# Designing a minibinder against HPr

The target was HPr, the small phosphocarrier protein of the bacterial sugar phosphotransferase system.

Target sequence: MKTQRLILQCEGGLHLRVAAKAVREAQGRRATLHVDCEGCPRANACSILELLKLGAARGTPLELTADGPDEEEALRALTEVFTGGGGI

Starting binder, 76 residues: SNPSDFDPEPLMKVVPLMKKQKEALRLKRAGESPARVIQLLREIKEEMPKIRPMLSDNLQRQLERMMREFYRELAQ

Structure prediction before any mutation:
Amino acid sequence: MKTQRLILQCEGGLHLRVAAKAVREAQGRRATLHVDCEGCPRANACSILELLKLGAARGTPLELTADGPDEEEALRALTEVFTGGGGI
Amino acid sequence: SNPSDFDPEPLMKVVPLMKKQKEALRLKRAGESPARVIQLLREIKEEMPKIRPMLSDNLQRQLERMMREFYRELAQ
Repeated sequence: MKTQRLILQCEGGLHLRVAAKAVREAQGRRATLHVDCEGCPRANACSILELLKLGAARGTPLELTADGPDEEEALRALTEVFTGGGGI
Repeated sequence: SNPSDFDPEPLMKVVPLMKKQKEALRLKRAGESPARVIQLLREIKEEMPKIRPMLSDNLQRQLERMMREFYRELAQ
């Protein structure tokens, strides 16, 4: 199990396009992936509704948790989605 | 994964529903605006059956879990 703390950098926050990209990355992984932010229920990154329910604004601290064989790669991929630097 | 899980049209209808749930819980926990809470609950009850059939089976299951948790939290 690995954790990664980051600051959400996506313009417009964790909106539909960002959530969809995160779900696609999470569904391609063997590890389970979760996203936490203060004051919100923990979200399974494979669930687009749970991610949208977070409603995190740009600048919100997030904590990613990955548990599985590919947990390091899964964390790296999901981190890129939320930092806005790895996606087009 | 199911490509229809990412169809923006039905998801754009779910987002306002989630915002109404969040606002209703905030107001109830603060002890504020009971008439507004009642109005939000009525809107959620009226809108959910219209949105649900537009969703894939996977999203319907996720929505149902979300609704159960909402009412549980509201009762607290």

The site on HPr was mostly helical. It combined nonpolar side chains (Leu16, Ala20, Val23, Ile48, Leu49, Leu52) with polar ones (Arg24, Gln27, Ser47, Lys53). The starting binder met it with Phe6 in a loop, Leu11 and Met18 in helix 1, and Leu59, Gln62 and Met66 in helix 3.

All structures and binding effects here were computed, and would need confirming by experiment. Each mutant was built from, and compared with, the best design so far, called the incumbent. Mutations always refer to the binder, and target residues are marked as HPr's.

## 1. Ser1Arg and Pro8Tyr

Ser1Arg with Pro8Tyr left predicted binding about the same. Loop position 1 made no steady contact either way. In helix 1, Pro8 had grazed HPr Leu16, whereas tyrosine packed against HPr Leu16 and Ala20; binder Met18 also reached HPr Leu49. Extra contact did not guarantee a gain, and the starting design stayed.

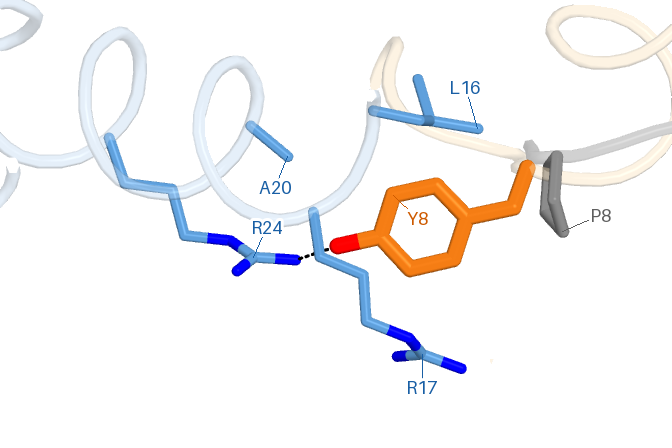
Pro8Tyr near HPr Leu16, Arg17, Ala20 and Arg24, with the old side chain gray, the new one orange and target residues blue. Each close-up shows one of several predicted models, with close polar atoms joined by dashes; the text counts only contacts that most of the models share.

## 2. Ser1Gly and Val14Asp

The mutant carrying Ser1Gly and Val14Asp ranked lower and was dropped. It could not be placed reliably on HPr. Val14, in helix 1, had lightly touched HPr Leu49, so a charge beside that nonpolar side chain was a plausible cause, though neither mutation was tested alone.

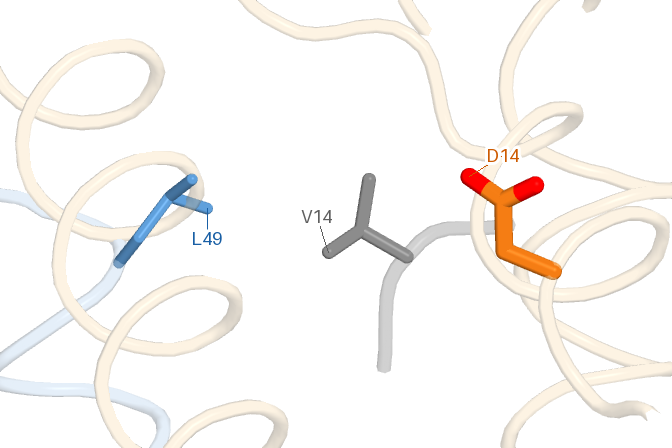
Val14Asp near HPr Leu49, with the mutant laid onto the earlier design's pose.

## 3. Met18Ile and Lys45Arg

Met18Ile and Lys45Arg together were predicted to bind better, giving a new incumbent. Isoleucine kept methionine's packing against HPr Leu52 and Lys53, while position 45, in helix 2, had no steady contact. Binder Lys22 gained a hydrogen bond to the backbone of HPr Lys53, and binder Glu73 a salt bridge to its side chain. The stiffer isoleucine may have settled this region, but the credit belonged to the pair.

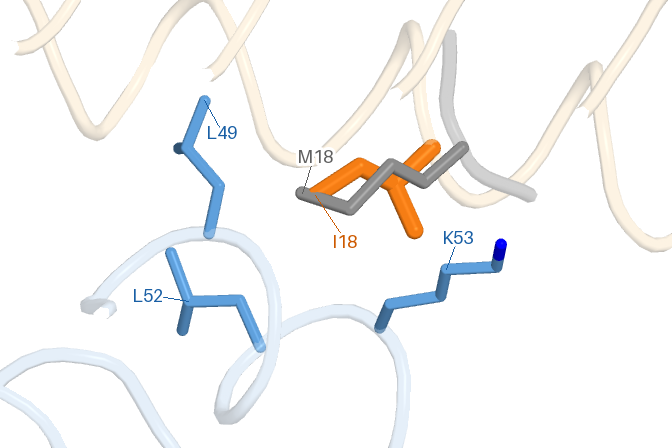
Met18Ile beside HPr Leu49, Leu52 and Lys53.

## 4. Ser33Asp

Ser33Asp was predicted to be tolerated, without benefit, and was not kept. Neither side chain at this loop position engaged HPr.

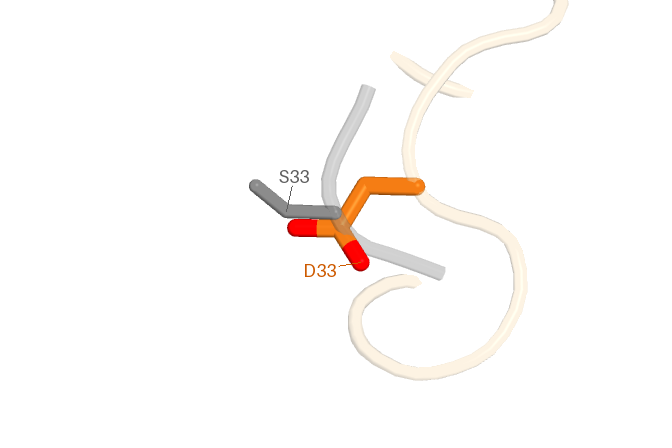
Ser33Asp, with no target residue close enough to draw.

## 5. Glu46Ile

With Glu46Ile the ranking hardly moved, and the incumbent stood. This helix 2 position lay away from HPr, which probably explained its indifference to losing a charge.

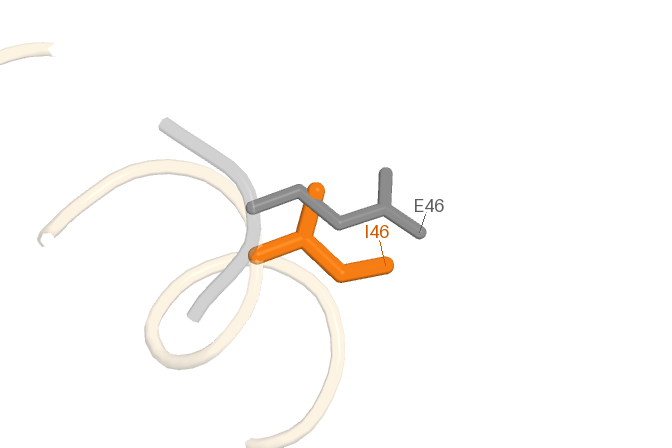
Glu46Ile, with no target residue near enough to show.

## 6. Leu11Glu

Leu11Glu was predicted to be severely damaging and was rejected. Leucine had packed against HPr Leu16 and Ile48; with glutamate, no convincing binding arrangement emerged. Burying a carboxylate between nonpolar side chains costs it its water without supplying a partner, a likely reason for the loss.

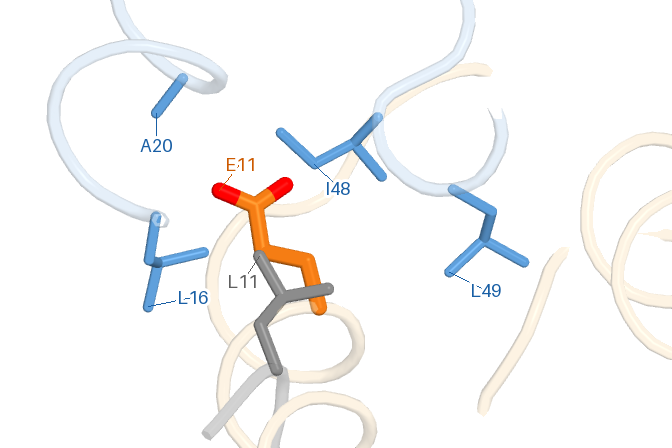
Leu11Glu among HPr Leu16, Ala20, Ile48 and Leu49.

## 7. Arg65Leu and Glu73Asp

The modelled interaction got weaker with Arg65Leu and Glu73Asp, both in helix 3, so neither was kept. Arg65's faint contact with HPr Glu50 disappeared, as did Glu73's salt bridge to HPr Lys53. Aspartate has the same charge but is one carbon shorter, and apparently could not reach. Either loss could have contributed.

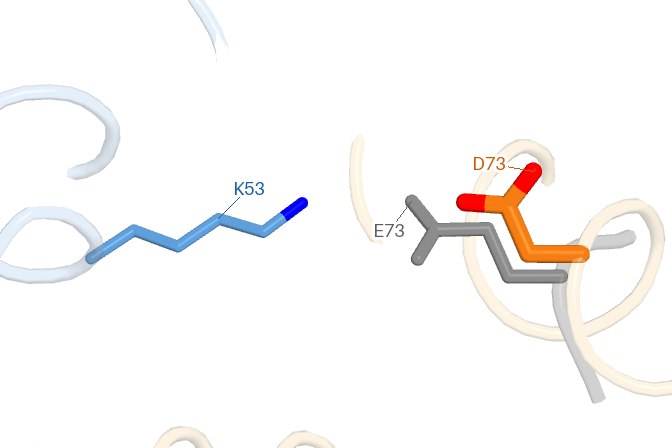
Glu73Asp and HPr Lys53.

## 8. Phe6Tyr and Arg65Tyr

Combining Phe6Tyr with Arg65Tyr lowered the ranking, and the mutant was discarded. Phe6 had rested on HPr Ala20, Val23 and Arg24, and Arg65 had brushed HPr Glu50. The mutant's placement was too uncertain to show what either tyrosine did.

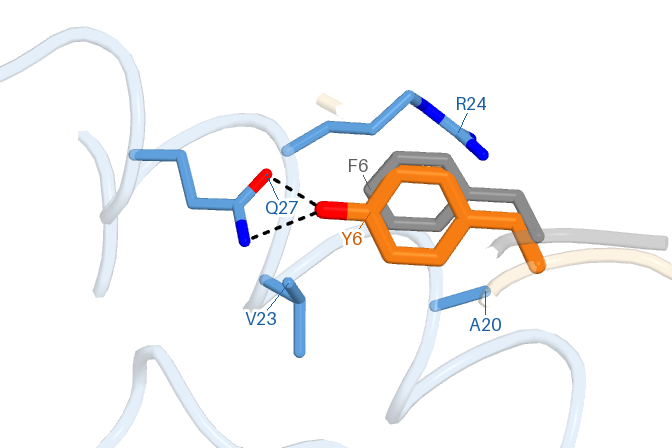
Phe6Tyr near HPr Ala20, Val23, Arg24 and Gln27.

## 9. Ser33Asp and Leu55Met

Ser33Asp with Leu55Met was expected to enhance affinity, and this mutant became the incumbent. Neither loop position touched HPr steadily, before or after. Since Ser33Asp alone had been neutral, the gain pointed to Leu55Met or the combination, but the contacts did not explain it.

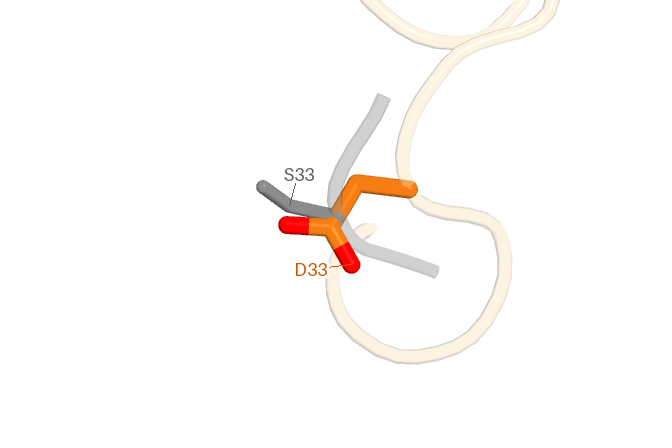
Ser33Asp, with no target residue within drawing range.

## 10. Lys22Gln and Gln62Leu

The Lys22Gln, Gln62Leu mutant was predicted to bind far worse and was set aside. Gln22 kept the hydrogen bond to HPr Lys53's backbone but lost lysine's packing there. Gln62 had hydrogen-bonded to HPr Ser47 and the backbone of HPr Ile48 and Leu49. Leucine still packed against HPr Ser47 and Leu49, but its side chain cannot form hydrogen bonds. Losing them was the likelier cause, although the mutations were not separated.

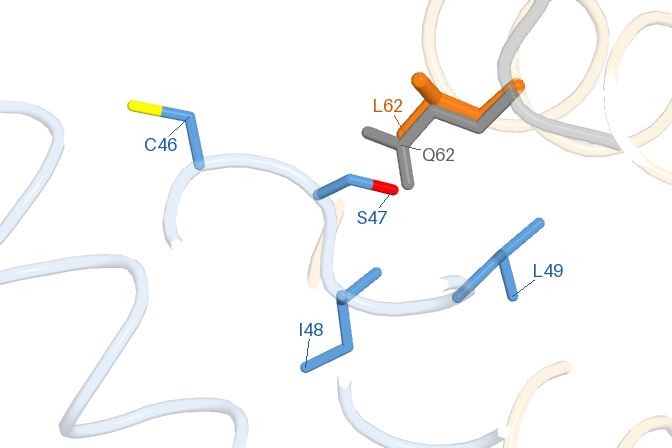
Gln62Leu beside HPr Cys46, Ser47, Ile48 and Leu49.

## 11. Met66Leu

Met66Leu made no appreciable difference to predicted affinity, so methionine stayed. It had only skimmed HPr Leu49 and Lys53, while leucine packed against the latter. Either nonpolar side chain seemed adequate.

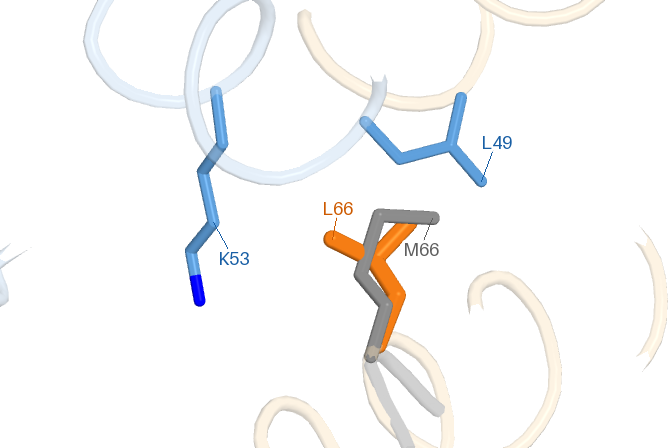
Met66Leu near HPr Leu49 and Lys53.

## 12. Phe6Tyr

On its own, Phe6Tyr was expected to reduce affinity and was not adopted. Phenylalanine had packed against HPr Ala20, Val23, Arg24 and Ile48. Tyrosine retained only Val23 of these, and instead packed against and hydrogen-bonded to HPr Gln27. The hydroxyl seemed to draw the ring out of its nonpolar seat, a loss the new bond did not repay.

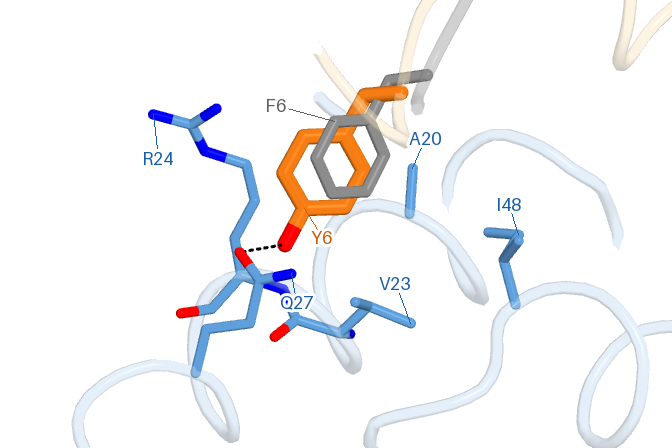
Phe6Tyr among HPr Ala20, Val23, Arg24, Gln27 and Ile48.

## 13. Pro8Glu and Gln62Glu

Pro8Glu plus Gln62Glu ranked below the incumbent, which remained. Position 8 still just grazed HPr Leu16. Glu62 kept the hydrogen bond to HPr Ser47 but lost glutamine's packing and backbone bonds; unlike an amide, a carboxylate can only accept hydrogen bonds. Binder Val15 and Leu59 gained packing against HPr Leu52 and Leu49, respectively, while binder Phe6 lost HPr Arg24. Position 62 was the likelier cause, though not isolated.

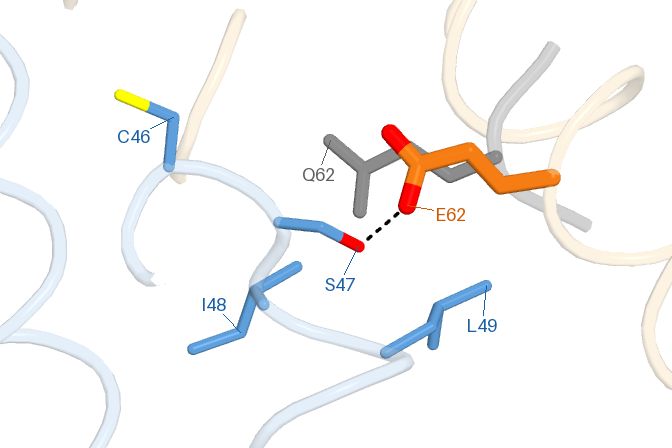
Gln62Glu beside HPr Cys46, Ser47, Ile48 and Leu49.

## 14. Met12Leu and Pro16Lys

Met12Leu and Pro16Lys, both in helix 1, strengthened the modelled interaction and were carried forward. Leu12 packed against HPr Leu16, which methionine had scarcely reached, and binder Val15 gained packing against HPr Leu52. Binder position 16 made no steady contact, but removing a proline can make a helix more regular. Either effect, or both, might have helped.

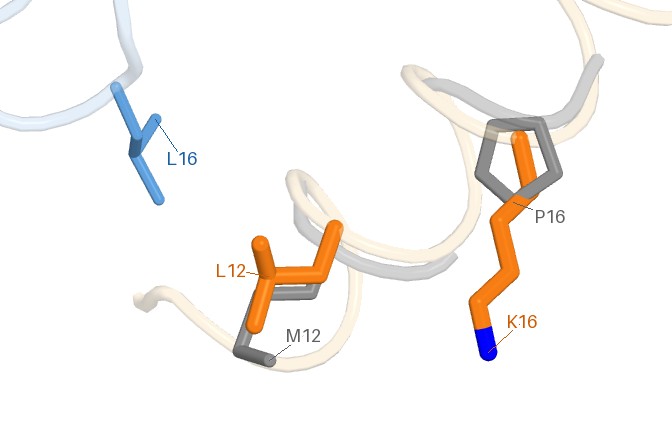
Met12Leu and Pro16Lys, with HPr Leu16.

## 15. Ser1Val and Leu59Thr

Ser1Val with Leu59Thr ranked far lower and was abandoned. No dependable bound pose was found. Ser1 had lightly touched HPr Gln27, and Leu59 HPr Ile48 and Leu49, contacts too slight to explain so large a drop. Threonine, more polar and less suited to helices than leucine, may have unsettled helix 3, but Ser1Val could not be excluded.

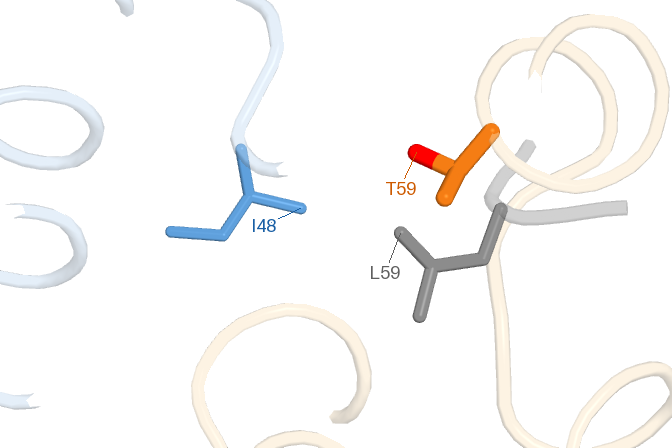
Leu59Thr near HPr Ile48.

## 16. Met48Ala

Met48Ala was predicted to be advantageous and became the incumbent. Neither side chain at this helix 2 position contacted HPr steadily, so any benefit was presumably indirect. Small, helix-favoring alanine may have suited the binder's own fold.

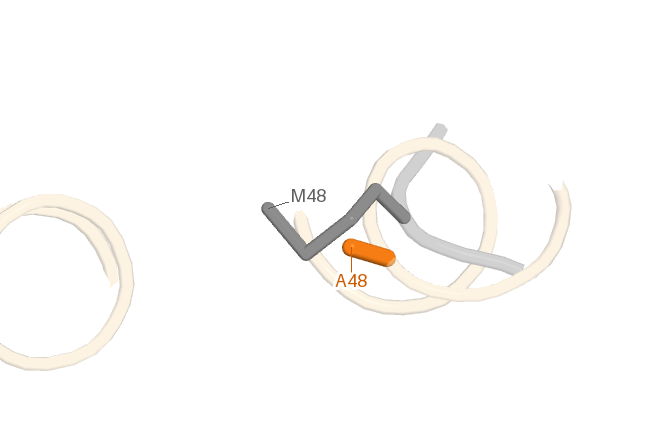
Binder Met48Ala, with no target residue close enough to draw.

## 17. Leu11Phe and Gln62Glu

Predicted binding became much worse with Leu11Phe and Gln62Glu, and both were rejected. Phe11 kept leucine's contacts with HPr Leu16 and Ile48 and added HPr Leu49 and Leu52. However, binder Phe6 shifted toward HPr Leu16 and lost HPr Val23, Arg24 and Ile48, perhaps crowded by the new ring. Glu62 retained its packing and its bond to HPr Ser47 but again lacked the backbone hydrogen bonds. Both mutations may have contributed.

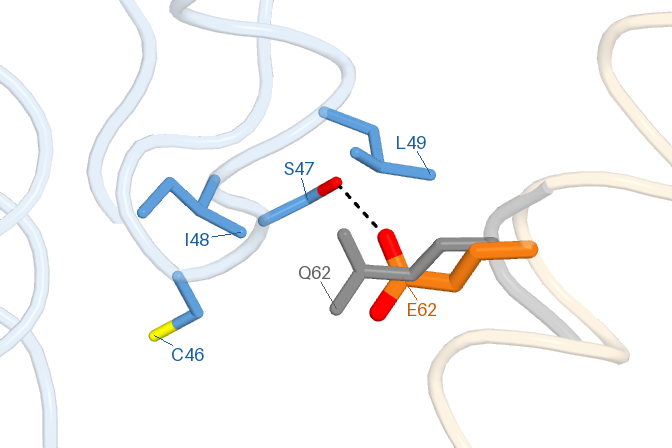
Gln62Glu with HPr Cys46, Ser47, Ile48 and Leu49.

## 18. Ala48Tyr

Ala48Tyr greatly weakened the modelled interaction, so alanine stayed. Tyrosine made no steady contact with HPr either. Yet binder Gln62 lost its hydrogen bonds to the backbone of HPr Ile48 and Leu49, while binder Leu59 gained packing against HPr Leu49. Alanine outranking both methionine and tyrosine suggested that bulk here displaced helix 3.

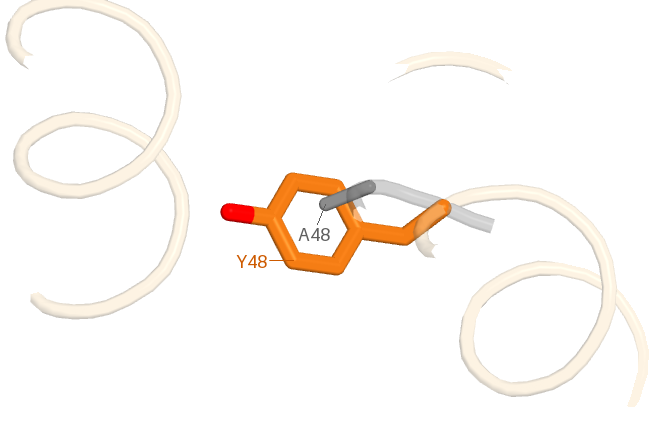
Binder Ala48Tyr, with no target residue near enough to show.

## The final design and what HPr wants

Mutant 16 was the best overall and ranked far above the start, with a confidently predicted interface. It carried Met12Leu, Pro16Lys, Met18Ile, Ser33Asp, Lys45Arg, Met48Ala and Leu55Met.

Final sequence: SNPSDFDPEPLLKVVKLIKKQKEALRLKRAGEDPARVIQLLREIREEAPKIRPMMSDNLQRQLERMMREFYRELAQ

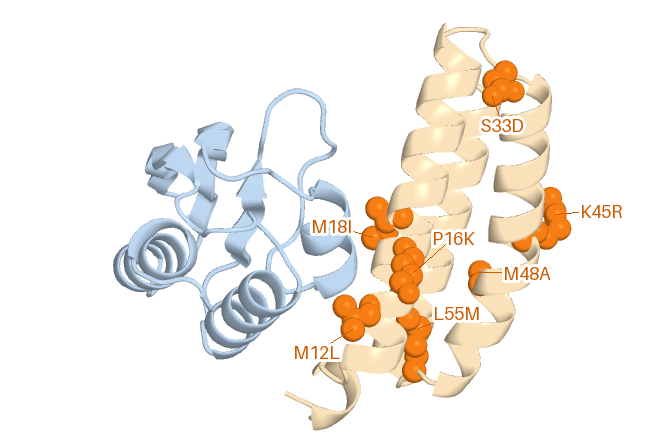
The final complex, with HPr pale blue, the binder pale orange and side chains that differ from the start as orange spheres.

The predictions favored a nonpolar binder face. Phe6 lay against HPr Ala20, Val23, Arg24 and Ile48. Along helix 1, the aliphatic Leu11, Leu12, Val14, Val15 and Ile18 covered HPr Leu16, Ile48, Leu49 and Leu52.

They also favored well-placed polar groups: the neutral amide of binder Gln62 at HPr Ser47 and the adjoining backbone, binder Lys22 at the backbone of HPr Lys53, and the long acidic Glu69 and Glu73 at that lysine's charge. Away from the interface, binder position 48 did best when small.

The clearest things to avoid in the binder were a hydroxyl on Phe6, a negative charge at position 11 and bulk at 48. Paired mutations also cautioned against replacing Gln62, enlarging Leu11, shortening Glu73, or making positions 14 and 59 polar.